# Reading a minibinder's interface with SigW

SigW from Anaeromyxobacter is an ECF sigma factor, one of the proteins that direct bacterial RNA polymerase to particular promoters. The site considered here is mostly helical, with nonpolar side chains lying among acidic residues and arginines. Every structure below is a computed model of target and binder, and every binding outcome is a prediction rather than a measurement.

Target sequence: MTVQASSVRGVPAGAPSDPDVVARVLDGDVALFEVLMRRHNPRLYRAIRSVLRNEAEVEDAMQQAYLQAYAHLGDFQGHAAFSTWLVRIGVNEALMRLRGRDRLVPLPDEREDGGIGGEGERVADPSPEDEAATREARVLLEQAVDRLPVHLRTVYVLREIEQLSTAEVAAALDLGEEAVKVRLHRARLALRGLIAERVGRSAPEAFGFLAPRCDRVVAAVLAAIAARS

Starting minibinder, 81 residues: SEAERLLMFLILLILAFLEADVPSSGDTGYEIMDVAFELHRQGMTNEEMVEELIRRYPQYREVFEVLRRKVREAERAEARQ

Folding the sequences together gives this model.
Amino acid sequence: MTVQASSVRGVPAGAPSDPDVVARVLDGDVALFEVLMRRHNPRLYRAIRSVLRNEAEVEDAMQQAYLQAYAHLGDFQGHAAFSTWLVRIGVNEALMRLRGRDRLVPLPDEREDGGIGGEGERVADPSPEDEAATREARVLLEQAVDRLPVHLRTVYVLREIEQLSTAEVAAALDLGEEAVKVRLHRARLALRGLIAERVGRSAPEAFGFLAPRCDRVVAAVLAAIAARS
Amino acid sequence: SEAERLLMFLILLILAFLEADVPSSGDTGYEIMDVAFELHRQGMTNEEMVEELIRRYPQYREVFEVLRRKVREAERAEARQ
């Protein structure tokens, strides 16, 4: 049992590294490609799911991404982590599907219908009980990211979660680097607003938004409603 | 409650990263949140937690200075209640 099936907690002790597995697959041991797929499925799923919301489309894009990765496996030079290289392939596949058939629901349908498959990681993280507050903070951020428009969400996920450089994101999205920087800035600003909205019920002034005076009117109305209750 | 204080601190930390325009490399950002929780369980005040984060992660000093400002603003607002 050289391959541990528990998802993506890094490389299990004693398991071959990604470059080692790649070398063996290129030497003809094609069955070992399954090791790469099982090891990287959760990360690839999350990256593709940030672009595509339909579960069947996500699975199809994952399949195509792995087929493309296999077909170009000899191009993997080891200069970047295999997971980073794979994620670039997967996101490119997902974006091509989005562009080709782009009548995705523009409404906020990021309820967990499509996200059900991705939530198992909470169970797979049994570390010390000191994680409860960090889990809540992470969920808040993730929910805010899910509410971003797709063109902002994708840039944010690639830069912040998948750690692609600005140049790599530009190449993946077929954008200029300046456009990537603008979208990333807008994504961060939108996230600040979404998070402030969720927390504003507790400490609204802590976020310091320069809103029109209507924020004061809104706060007064909400206070009056709470007093009625 | 202490749980609400920790959650607010972590939210302010996220906002500080977003405002400072410093990319959080994924694992490091979560590591910092785990450290903050550990410090909170040791009984540190929010100010003490910020000072310790600066000591442990000097490369993120700009983020933690933004966090310090947000913590002070939040505590002043709470004191008026």

At the outset, the binder's first helix lays leucines and isoleucines against the target, while its second helix runs past target Asp130, Ala137 and Arg138. Each variant is built from, and compared with, the working design, meaning the best one so far.

## Along the two contact helices

What does R41E, a charge reversal in the binder's second helix, do?

Result: Predicted affinity falls, and the start remains the working design. Binder Arg41 only grazes target Asp130, and the glutamate variant cannot be placed reliably on the target. Repulsion from target Glu129 and Asp130 is a plausible cause, though no dependable contacts confirm it.

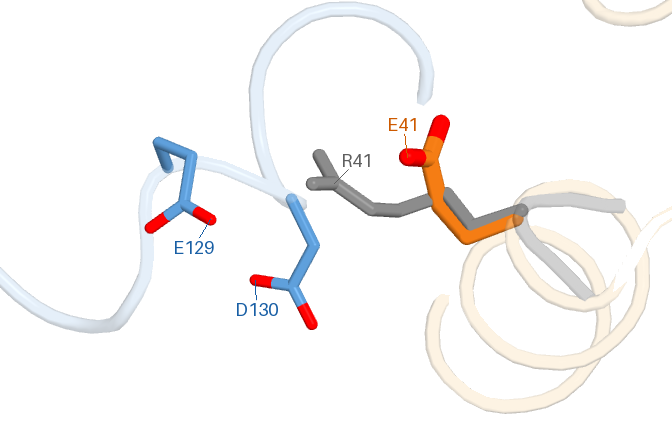
R41E, laid onto the earlier design's pose, with the old side chain in gray, the new one in orange and target Glu129 and Asp130 in blue. The close-ups each come from a single predicted structure, whose polar contacts are dashed; some don't hold up in repeat predictions, and the text doesn't count them.

How does the binder respond to L15W/M33T/F37K, which alters both helices?

Result: The modelled interaction gets weaker, so the set is dropped. Binder Leu15, Met33 and Phe37 originally rest against target Ile195, Ala137 and Asp130, respectively, whereas the variant has no trustworthy bound arrangement. Tryptophan may crowd its neighbors, or threonine may be too short, but the mutations cannot be judged separately.

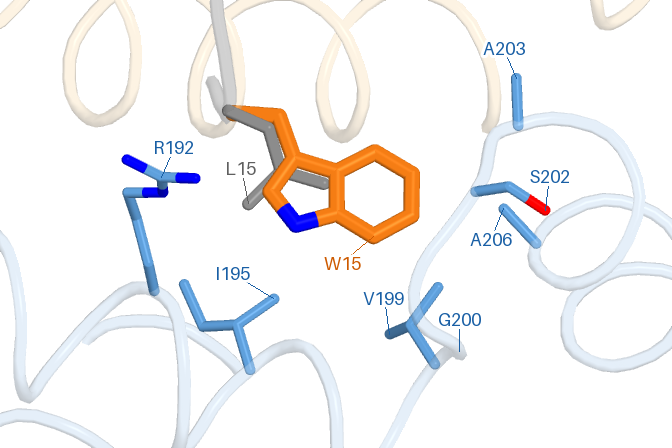
L15W, shown with target residues including Arg192, Ile195 and Val199.

What if G26V puts a side chain near the beginning of the second helix?

Result: Computed binding goes up, and G26V enters the working design. Glycine only brushes target Glu160 and Gln163. Valine nestles against target Tyr156, Glu160 and Ile161, and its backbone hydrogen-bonds to that of Glu160. Nearby, binder Ser25 gains contact with Gln163, while binder Ser24 loses its hydrogen bonds to Glu160. Covering this partly nonpolar patch appears to outweigh that loss.

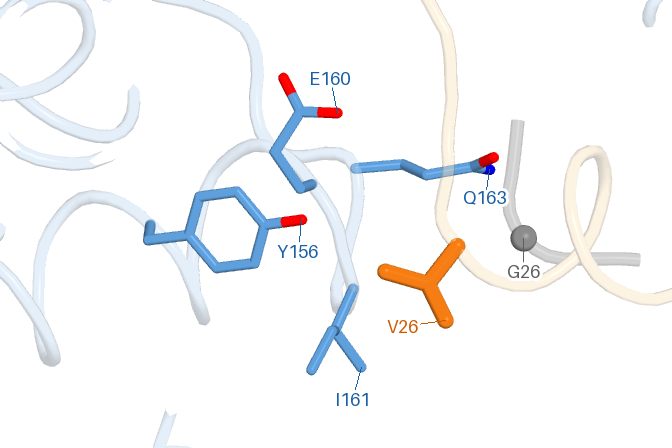
G26V beside target Tyr156, Glu160, Ile161 and Gln163.

Farther along that helix, what comes of trading a ring for an amide with F37Q?

Result: Predicted affinity rises, and F37Q is kept alongside G26V. Like phenylalanine, glutamine lies against target Asp130, but it also hydrogen-bonds to target Thr134. Binder His40 gains a hydrogen bond to Asp130 as well. This polar surface probably suits a side chain that can replace some of the hydrogen bonds it would otherwise make with water.

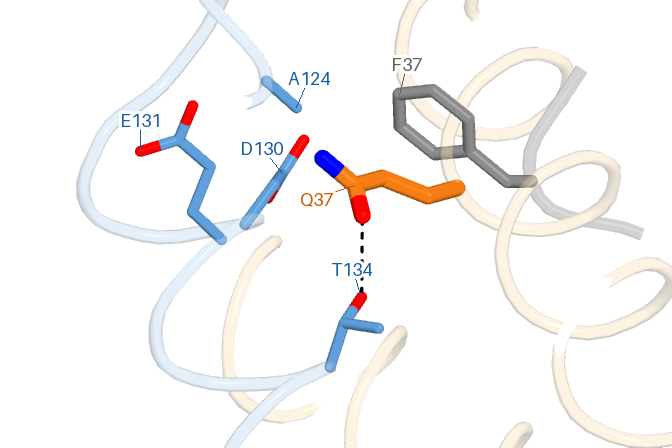
F37Q with target Ala124, Asp130, Glu131 and Thr134.

And if Y30G removes a side chain from the same helix altogether?

Result: Computed binding goes down, so Tyr30 stays. The binder's tyrosine leans on target Arg138 and hydrogen-bonds to target Glu142, while glycine makes no lasting contact. Binder Val26 also loses its hold on target Glu160, and binder Met33 leaves target Ala137. The spread of these losses suggests that the ring helps seat the helix, which flexible glycine may also destabilize.

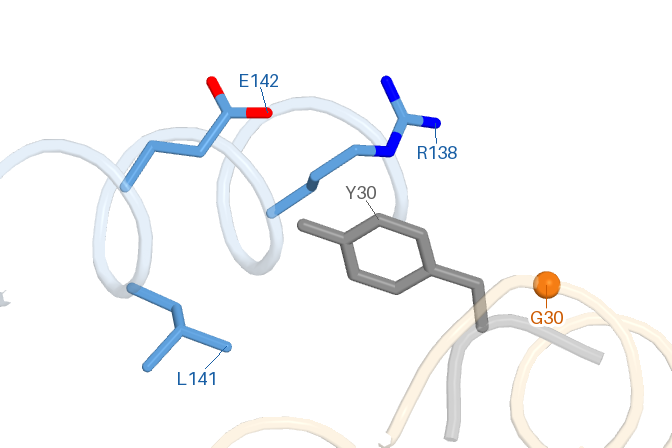
Y30G next to target Arg138, Leu141 and Glu142.

## The edges of the interface

What does the bulk of A74W do in the binder's fourth helix?

Result: Predicted affinity is about the same, and the mutation is not kept. Alanine sits against target Phe207, whereas tryptophan merely skims target Ala203. Elsewhere, binder Gln37 picks up contact with target Glu131. A large ring generally needs somewhere to bury itself, and this one seems to find no such place.

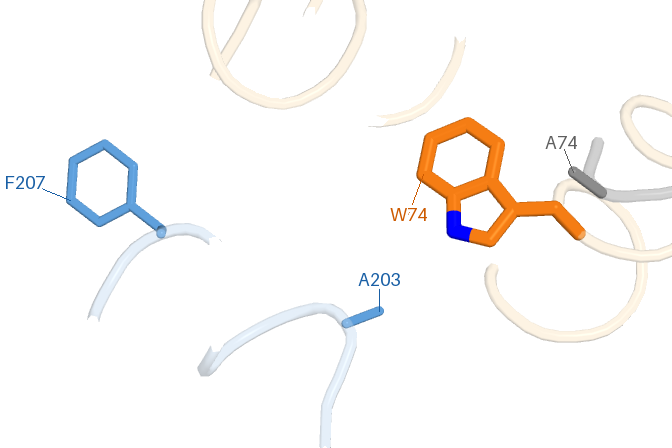
A74W near target Ala203 and Phe207.

How does V26N, a polar replacement of similar size, compare at the start of the second helix?

Result: The modelled interaction weakens, and valine is retained. Asparagine preserves the backbone hydrogen bond to target Glu160 and the contact with Ile161, but no longer packs against Tyr156 or Glu160. Binder Met33 also parts from target Ala137 and Arg138. Binder Leu18 reaches Tyr156, and binder Asp27 forms a salt bridge with target Arg43, apparently without compensating. Valine's nonpolar fit therefore seems to matter beyond the backbone bond.

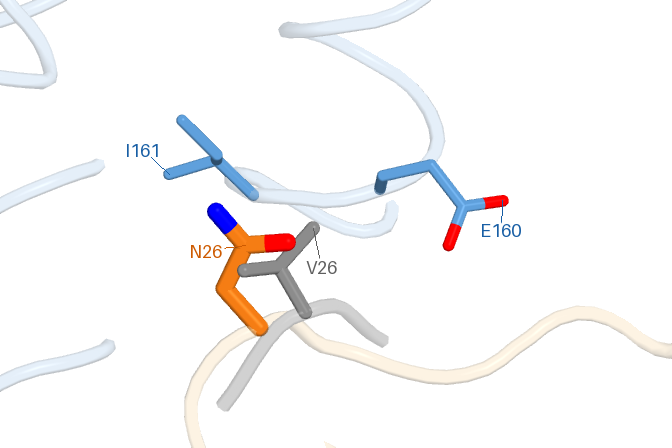
V26N, with the old binder laid onto the new pose, beside target Glu160 and Ile161.

## The first helix and its neighbors

What happens when E4K/E19W/D34Q replaces acidic residues in the first and second helices?

Result: Computed binding hardly moves, and the working design stands. Binder position 4 has no persistent contact either way. Binder Trp19 still lies along target Arg192 but lacks glutamate's salt bridge, and binder Gln34 gives up the bridge to target Arg138, only grazing Thr134. Meanwhile, binder Ile11, Leu15 and Glu73 gain contacts with target Phe207, Leu210 and Phe209, respectively. Either the bridges contribute little or the other changes offset their loss.

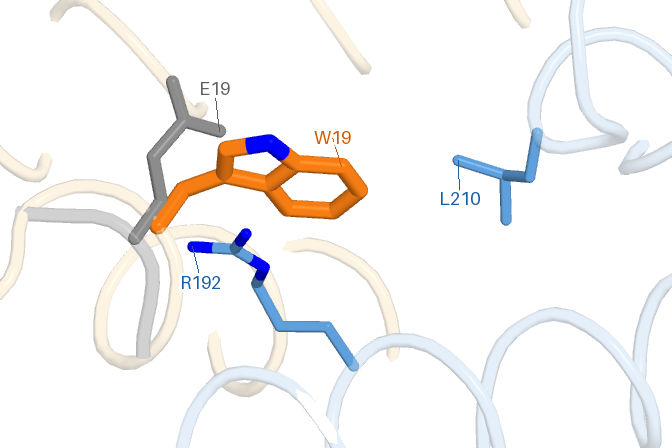
E19W with target Arg192 and Leu210.

Where does E4V/I11L/L18Y, entirely within the first helix, lead?

Result: Predicted affinity falls sharply, and none of these mutations is adopted. In the working design, binder Ile11 meets target Leu140 and Val199, and binder Leu18 fits among target Arg188, Leu191 and Arg192, while Glu4 has no regular partner. The variant yields no dependable complex. Tyrosine may be too large for leucine's place, although altered branching at position 11 or valine's poor helix propensity could contribute.

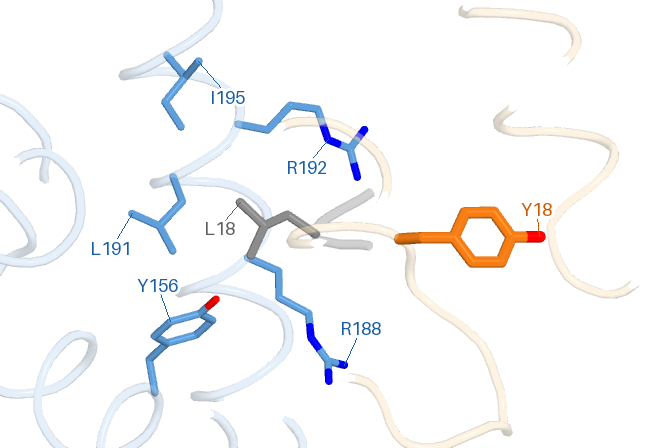
L18Y among target Tyr156, Arg188, Leu191, Arg192 and Ile195.

What about L6I/D21R/M33W, spanning both helices and the loop between them?

Result: The modelled interaction becomes much weaker, and the variant is set aside. Beforehand, binder Leu6 touches target Asp130 and Ala133, binder Asp21 forms a salt bridge with target Arg188, and binder Met33 covers target Ala137 and Arg138. Afterward, the binder's placement is uncertain. Arginine facing arginine could repel, and tryptophan might not fit where flexible methionine does, but no single cause is isolated.

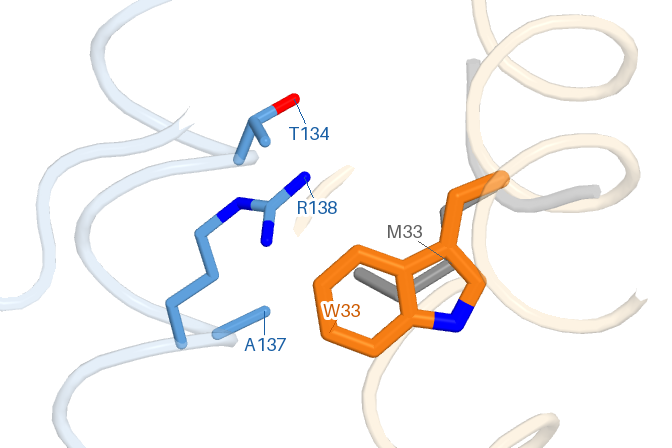
M33W alongside target Thr134, Ala137 and Arg138.

How does M8L, one hydrophobic residue for another in the first helix, fare?

Result: Computed binding holds roughly level, and Met8 remains. The methionine touches target Phe207, whereas leucine has no consistent partner and the binder shifts on the target. That contact appears dispensable, although the shift complicates the comparison.

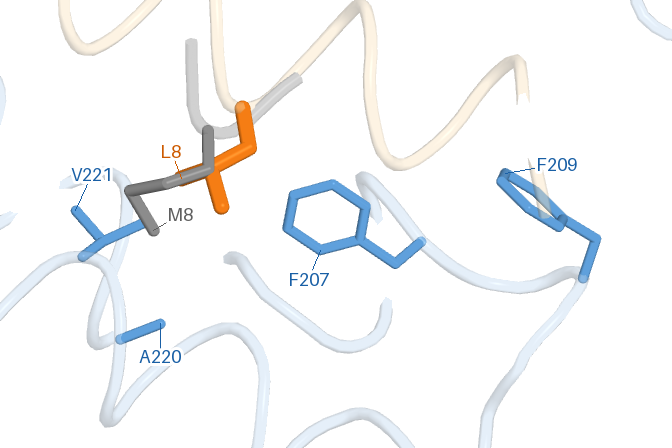
M8L with target Phe207, Phe209, Ala220 and Val221.

## Around the target's acidic helix

What follows when Q37E gives this second-helix position a negative charge?

Result: There is little change in predicted affinity, so Gln37 stays. Glutamate keeps the contact with target Asp130 and the hydrogen bond to Thr134, adding packing against target Glu131 and a hydrogen bond to its backbone. Those additions may balance the cost of bringing like charges together.

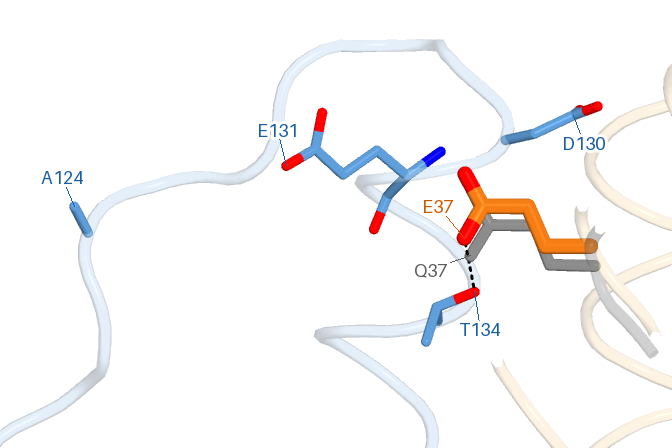
Q37E beside target Ala124, Asp130, Glu131 and Thr134.

What is the effect of L7P, early in the first helix?

Result: Computed binding goes down, and leucine is kept. Binder Leu7 spans target Ala133, Glu136, Ala137 and Leu210, while proline reaches only Ala133 and Leu210. Binder Leu10 gains contact with Ala133. Proline lacks the backbone hydrogen used in helical bonding, so local strain may add to the lost packing.

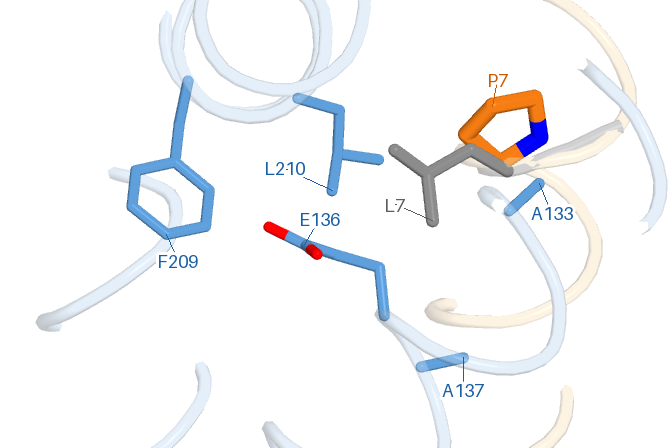
L7P with target Ala133, Glu136, Ala137, Phe209 and Leu210.

How does E4R, a lone charge reversal near the binder's amino terminus, turn out?

Result: The modelled interaction is essentially unchanged, and Glu4 stays. Neither side chain engages the target steadily, though binder Gln37 gains contact with target Glu131. Together with the earlier variant containing lysine here, this suggests that charge at position 4 matters little.

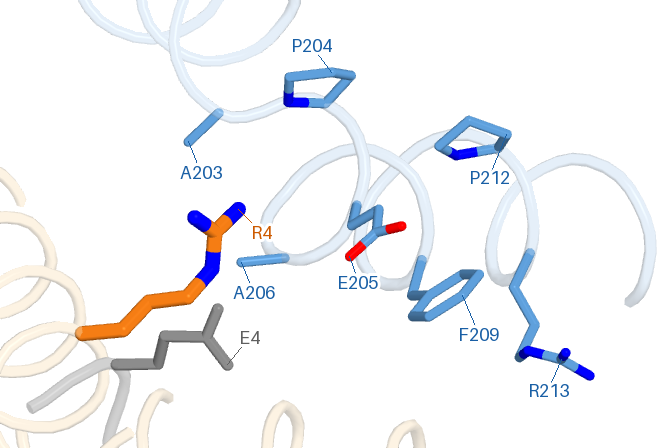
E4R, shown with target residues including Glu205, Phe209 and Arg213.

What does D27A/G29L/A74E do across the second and fourth helices?

Result: Predicted affinity rises, and all three mutations join the working design. Binder position 27 brushes target Gln163 before and after. Leu29 just reaches target Leu141, where glycine had no stable contact, and Glu74 loses alanine's contact with target Phe207. Binder Gln37 adds contact with target Glu131, but that also occurs in variants with no gain. The contacts do not explain this outcome well. Replacing glycine may steady the second helix, though no mutation can take individual credit.

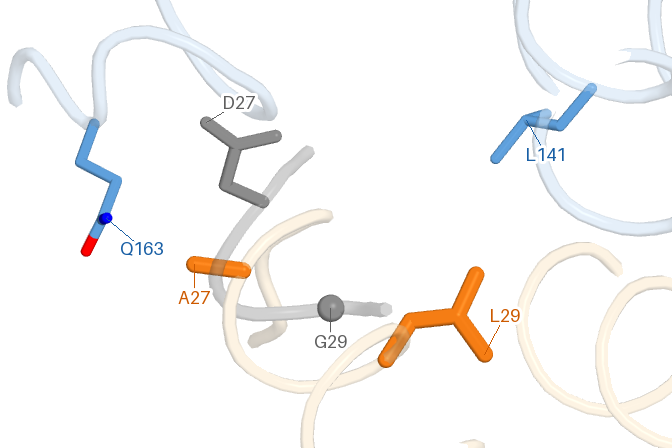
D27A and G29L near target Leu141 and Gln163.

## The interface as a whole

The best design overall carries G26V/D27A/G29L/F37Q/A74E. Its predicted binding is far stronger than that of the start, and its interface is modelled with confidence.

Final sequence: SEAERLLMFLILLILAFLEADVPSSVATLYEIMDVAQELHRQGMTNEEMVEELIRRYPQYREVFEVLRRKVREEERAEARQ

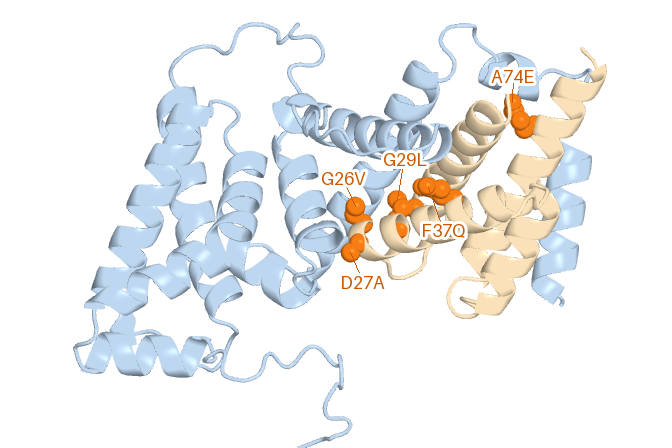
The whole final complex, with the target in pale blue, the binder in pale orange and side chains that differ from the start as orange spheres.

So what does SigW want from a binder? The predictions favor a first helix with an aliphatic face. Binder Leu6, Leu7, Leu10, Ile11, Ile14, Leu15 and Leu18 cover a surface that includes target Ala133, Ala137, Leu140, Leu141, Leu191, Ile195 and Val199.

On the second helix, they favor a compact nonpolar residue at position 26 against target Tyr156 and Ile161, tyrosine at 30 against Arg138 and Glu142, and a hydrogen-bonding glutamine or glutamate at 37 beside Thr134. Binder Met33 and His40 extend this face, and Ala27, Leu29 and Glu74 are supported only as a group. The salt bridges from binder Glu19 and Asp34 appear replaceable in the one combination tried, and position 4 accepts either charge.

The predictions argue against proline at binder position 7, asparagine at 26, glycine at 26 or 30, and glutamate at 41. Large aromatics at 15, 18 and 33 also call for caution, although each lowers computed binding in the company of other mutations and is never tested alone.